User: I have a minibinder, two helices joined by a loop, set against a tetratricopeptide repeat protein from a Flavobacteriales bacterium. The sequences are these.
Target: MRKLAMILLLGACSGAPEGDLCERHFEPYPDLIGQRVRTEQNAALLDAMEPYAEGDFAEAAKALQPYVDRHPREVEARFHLAVSLLGSGQPYDAELQLDFVEQDPRRVFRDETEWYSLLCLVCSGQRDRAVAGAKELAGRKDHRYSGAAARLLKDLEGA
Starting binder: MELNEEQQKLKKQIMDGVMKVVELAEKHPPPSKADLEYIVDVNVDDLVDDPEVQKVIKEDIMSTLKKLYKFHPDDDEKKKKKKKKKKKK

Here is the predicted structure of the unmutated complex.
């Protein structure tokens, strides 16, 4: 199972135990980039996104990193890099990329950034911070991930 | 401004792609206005070089999206108030 292999990699690097909660609550953000009409100018990005569309997040992170390095203000590419890093067991690197997305003055992907940053805490074993973050998000009525945060909080508190 | 026949075809192609993006994001309510503006910007910029034509196409597409969808509310003010109260120092 790809998720089990991803969890093992996370555990080896981050010290987090095999995270049933990380695997249970991680759902990749949809590939919005793949919907673009292919051009000569975007071909490199669309190619880098192919592993993402297939759910191969380790390969996606490997392919997307050089693109994001050359195009640091393309916030959508950076966001999908962050999701790929998280999905391949690299929650600290994912959180760093999400911080960069959050700093973008266009304020795009704000609810998504908050949710995936919370998942970074879960997937790196930072339970107390994850509980606090889940409570905060679950209390925001208009947040796109408030329902997901409430479900995560229930699991974190050990039902 | 009037778009020529080729530019109208590009606009339609871009609008079709944007609609597919909105459908993919449907797991949650439609993207915020800021998210939609970004998605439209990158799709137009991919296909159109002339800044004046870019502007017209972006405006036309956003006008159509306003008619078809209600934008997700921007809750930035609520987050600012919450952040300040939740800051532990």
How does the starting design sit?

Reply: Helix 1 of the binder lies along the target's L32, Q35 and V37, with L24 and V21 against Q35 and K27 in a salt bridge with E27. In the loop that follows, the backbone of P30 hydrogen-bonds to the target's R144. Helix 2 covers a second stretch: Y38 reaches V75, E76, R106 and V108, D46 forms a salt bridge with R36, and L47 rests on V37 and T39. One awkward spot is D35, an acid close to the target's acidic E112. Everything here, structures and binding effects alike, is computed; nothing has been measured.

User: Take L47F first. L47 is on helix 2 and touches the target's V37 and T39. What does a larger, aromatic side chain do?

Reply: The mutant is predicted to bind much more weakly, so the working design keeps L47. The model gives no dependable placement for F47, so there are no new contacts to read. Phenylalanine's extra bulk may be hard to fit here, but that is only an inference.

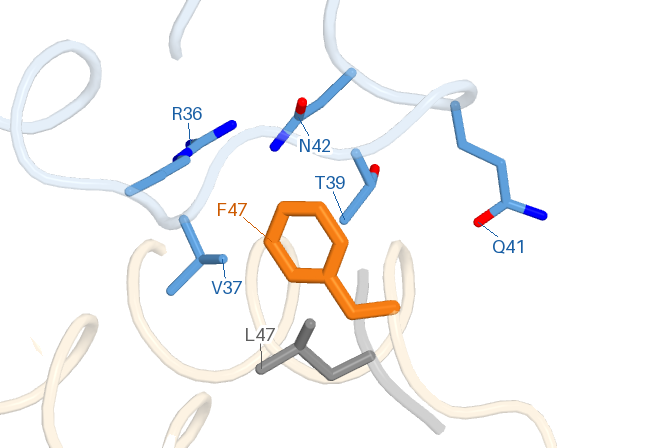
Close-up of L47F, with the old side chain in gray, the new one in orange and the target's R36, V37, T39, Q41 and N42 in blue. Each close-up shows one of several predicted models, with close polar atoms joined by dashes; the text counts only contacts that most of the models share.

User: Next is K80D, in the lysine-rich tail. K80 sits near the target's R107, positive facing positive. Does reversing the charge matter?

Reply: Hardly: the mutant is predicted to bind about as tightly as before, and K80 stays. D80 makes no lasting contact with the target. The repulsion is gone, but no attraction replaces it, which probably explains the flat result.

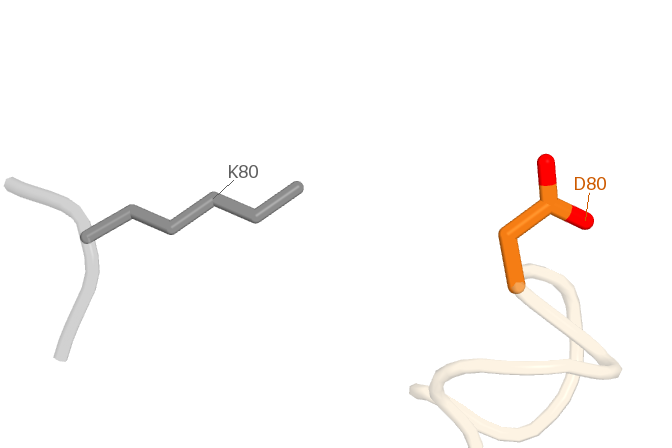
Close-up of K80D, with the old binder laid onto the new pose and no target residue close enough to be drawn.

User: What about L24W on helix 1? L24 lies against the target's Q35.

Reply: This mutant is predicted to bind more weakly, and L24 remains in the working design. The placement of W24 is too uncertain to interpret. Tryptophan is much larger than leucine, so crowding is a plausible cause.

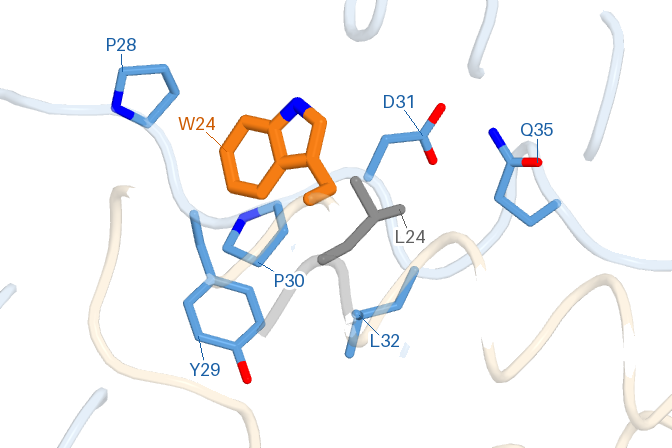
Close-up of L24W, with the target's P28, Y29, P30, D31, L32 and Q35.

User: Now D35Q, at the start of helix 2. The D35 side chain hydrogen-bonds to the backbone of the target's F109, but its negative charge is near E112.

Reply: With this mutation the binder is predicted to bind more tightly, and Q35 joins the working design. Q35 hydrogen-bonds to the target's Y29 and E112 and rests on V108. The binder also settles a little differently, and Y38 loses its hydrogen bond to the backbone of V75. The likely gain is that a neutral amide can partner E112 where an acid would be repelled.

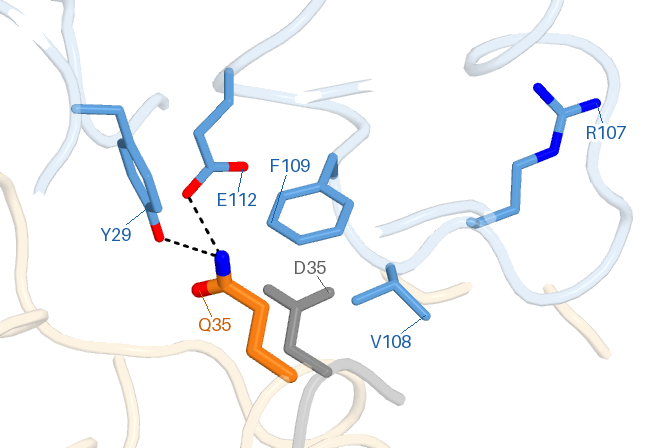
Close-up of D35Q, with the target's Y29, R107, V108, F109 and E112.

User: H72F is in a loop near the far end of the binder. The H72 side chain hydrogen-bonds to the backbone of D142 and touches D142 and R144. Is that worth keeping?

Reply: The prediction shows no clear preference: binding is about as tight, and H72 is retained. F72 has no lasting contact with the target, since phenylalanine cannot make that hydrogen bond. Elsewhere, K27 touches E27 and S32 touches R144 in the shifted pose, which may offset the loss.

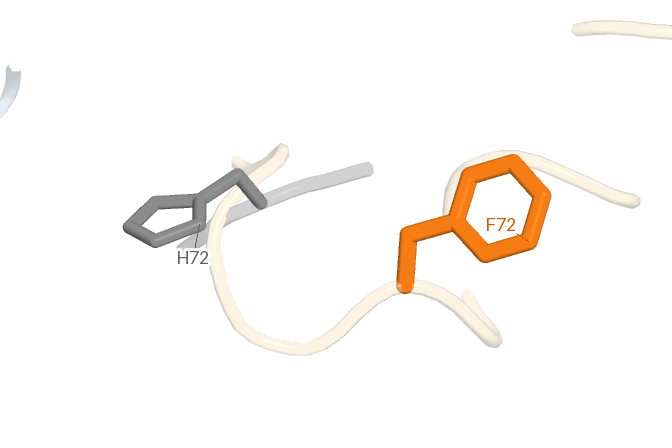
Close-up of H72F, with the old binder laid onto the new pose and no target residue close enough to be drawn.

User: H28L comes at the end of helix 1. H28 touches the target's E27, Y29 and P30, and its side chain hydrogen-bonds to the backbone of P28. Would a purely greasy residue serve?

Reply: Not as well: the mutant is predicted to bind more weakly, and the working design keeps H28. L28 still lies against Y29 and P30 but loses E27 and the hydrogen bond. Leucine's side chain has no polar group to replace it, a likely part of the cost.

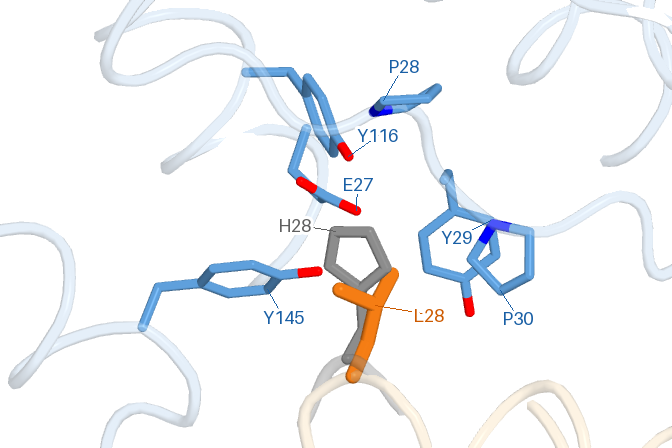
Close-up of H28L, with the target's E27, P28, Y29, P30, Y116 and Y145.

User: And Q13M, near the start of helix 1? Q13 only grazes the target's V37.

Reply: The mutant is predicted to bind about as tightly, leaving the working design unchanged. M13 has no lasting contact. With so little at stake at this position, a small effect is unsurprising.

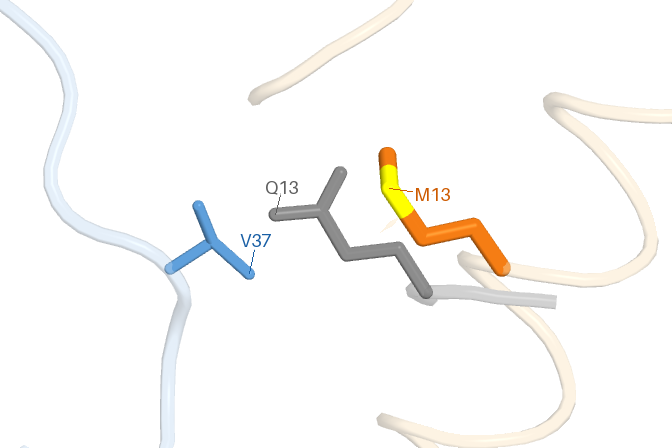
Close-up of Q13M, with the target's V37.

User: Back to helix 1 position 24, with L24M this time. L24 still rests on the target's Q35.

Reply: Here the predicted binding is about the same, and L24 stays. M24 leans on P30 instead of Q35. Methionine is hydrophobic and far less bulky than tryptophan, which may be why it is tolerated better.

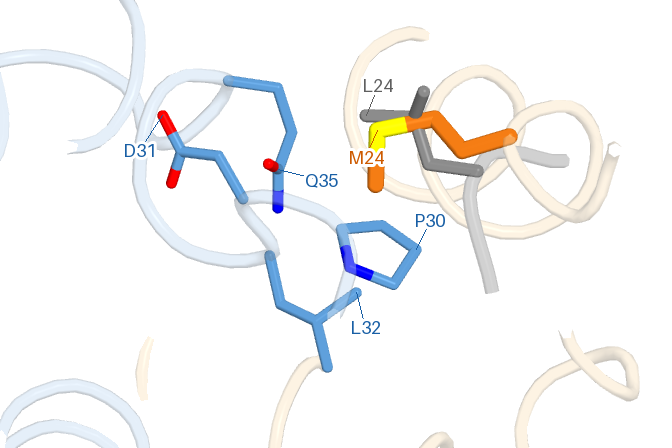
Close-up of L24M, with the target's P30, D31, L32 and Q35.

User: P29V changes the loop just after helix 1. P29 touches the target's R144 and Y145.

Reply: The mutant is predicted to bind more tightly, so V29 is carried forward alongside Q35. V29 touches the same pair, R144 and Y145. Around it, H28 now reaches Y145 and Q35 hydrogen-bonds to R144, while Y38 loses its contact with R106. The direct contacts of residue 29 do not explain the gain; the neighbors' shifts may contribute.

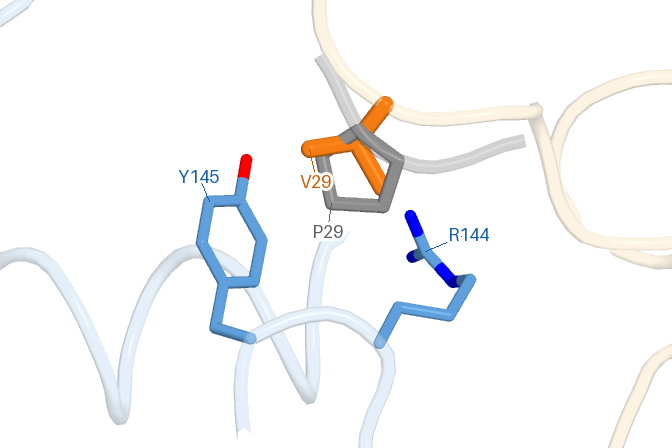
Close-up of P29V, with the target's R144 and Y145.

User: In the same loop, S32A removes a hydroxyl. S32 lies against the target's R144.

Reply: The predictions barely separate the two: the mutant binds about as tightly, and S32 is kept. A32 still lies against R144. The hydroxyl had no hydrogen bond to the target, so its loss probably costs little.

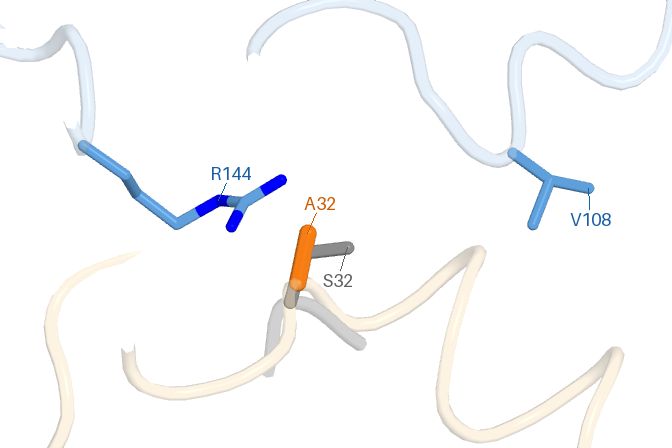
Close-up of S32A, with the target's V108 and R144.

User: V42E puts an acid on helix 2 beside the target's R36, which V42 already touches. Surely opposite charges help?

Reply: The mutant is predicted to bind more weakly, and V42 stays. E42 does form a salt bridge with R36, but D46 loses its own with the same arginine. The new pairing seems to replace an old one rather than add to it, at the price of a hydrophobic side chain.

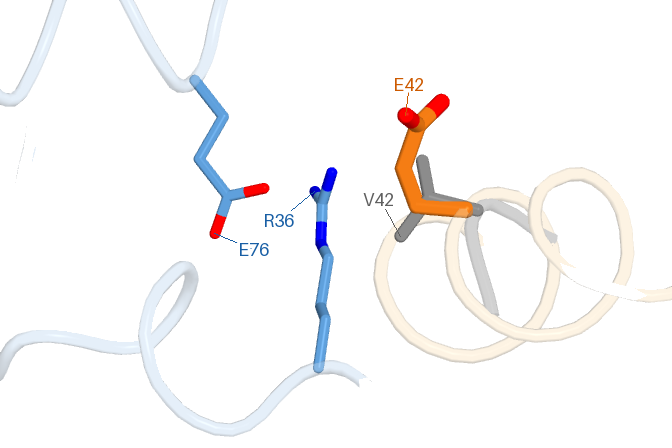
Close-up of V42E, with the target's R36 and E76.

User: Position 35 again: Q35N shortens the side chain but keeps the amide. In the working design, Q35 touches V108, hydrogen-bonds to its backbone, and also hydrogen-bonds to E112 and R144.

Reply: The shorter amide is predicted to bind more tightly still, and N35 replaces Q35 in the working design. N35 keeps the hydrogen bond to E112, touches F109 and hydrogen-bonds to its backbone. Y38 regains its bond to the backbone of V75. Asparagine is close to the original aspartate in size but lacks its charge, so it may combine a good fit with no repulsion from E112.

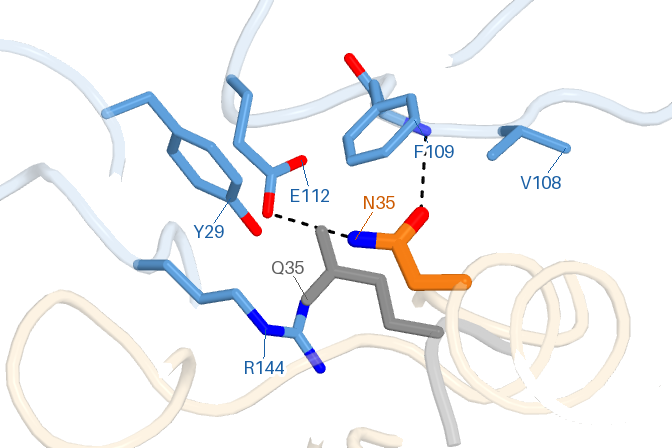
Close-up of Q35N, with the target's Y29, V108, F109, E112 and R144.

User: V29F then enlarges the loop residue that touches R144 and Y145.

Reply: That mutant is predicted to bind more weakly, and V29 remains. F29 touches H143 and R144 but not Y145, and H28 loses its contacts with E27 and Y145. The larger ring probably disturbs its neighborhood.

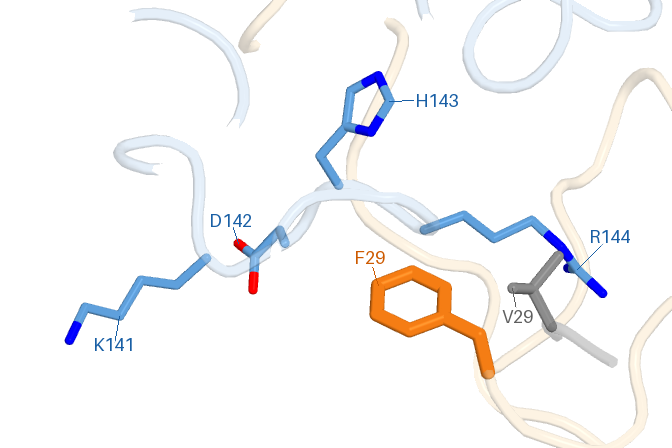
Close-up of V29F, with the old binder laid onto the new pose and the target's K141, D142, H143 and R144.

User: Y38A strips helix 2 of a large side chain. Y38 touches V75, E76, R106 and V108 and hydrogen-bonds to the backbone of V75.

Reply: The mutant is predicted to bind much more weakly, so Y38 stays. A38 touches only V108, and helix 1 loosens too, with L24 losing P30 and L32. Alanine has neither the ring nor the hydroxyl, so it can supply little of what tyrosine did.

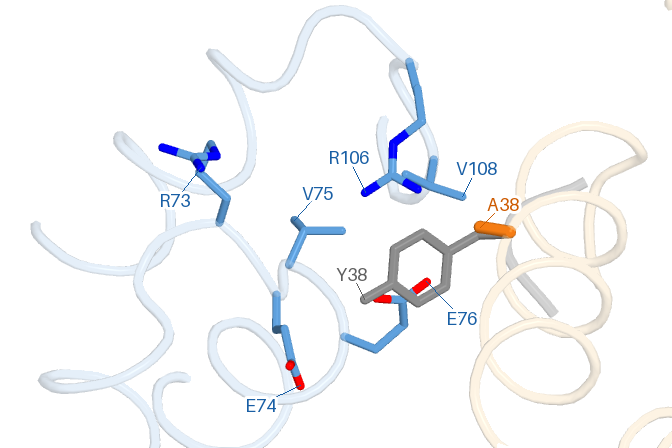
Close-up of Y38A, with the target's R73, E74, V75, E76, R106 and V108.

User: And V21Q on helix 1, where V21 touches the target's L32 and Q35?

Reply: Predicted binding is about as tight, and V21 is kept. Q21 holds on to Q35 but leaves L32. A polar side chain can sit beside the polar Q35, which may balance the lost hydrophobic contact.

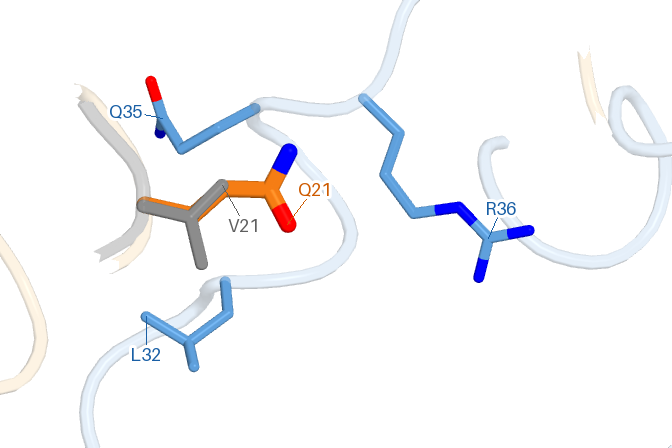
Close-up of V21Q, with the target's L32, Q35 and R36.

User: Which design comes out on top, and how does it compare with the start?

Reply: It is the working design carrying D35N and P29V, and it is predicted to bind far more tightly than the starting design.
Final binder: MELNEEQQKLKKQIMDGVMKVVELAEKHVPPSKANLEYIVDVNVDDLVDDPEVQKVIKEDIMSTLKKLYKFHPDDDEKKKKKKKKKKKK

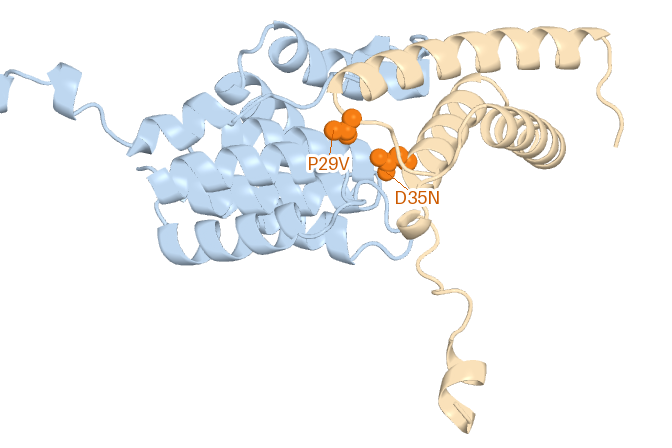
The whole final complex, with the target in pale blue, the binder in pale orange and the side chains that differ from the start as orange spheres.

User: So what does this target want from a binder?

Reply: The predictions favor a neutral amide at position 35, near E112 and F109, with asparagine ahead of glutamine and both ahead of aspartate. They strongly favor tyrosine over alanine at 38, where it covers V75, E76, R106 and V108. At 28, histidine, which can both touch and hydrogen-bond, is preferred to leucine.

The hydrophobic positions want moderate size. Leucine or methionine suits 24, but tryptophan does not; leucine at 47 is much preferred to phenylalanine; and valine at 29 beats both proline and phenylalanine, though its edge over proline is not clear from the contacts. Next to R36, V42 with D46 does better than a second acid at 42.

Positions 13, 21, 32, 72 and 80 look more forgiving, at least for the single replacement modelled at each. What to avoid is an acid facing E112, oversized rings at 24, 29 and 47, and a new charge that merely takes over an existing salt bridge.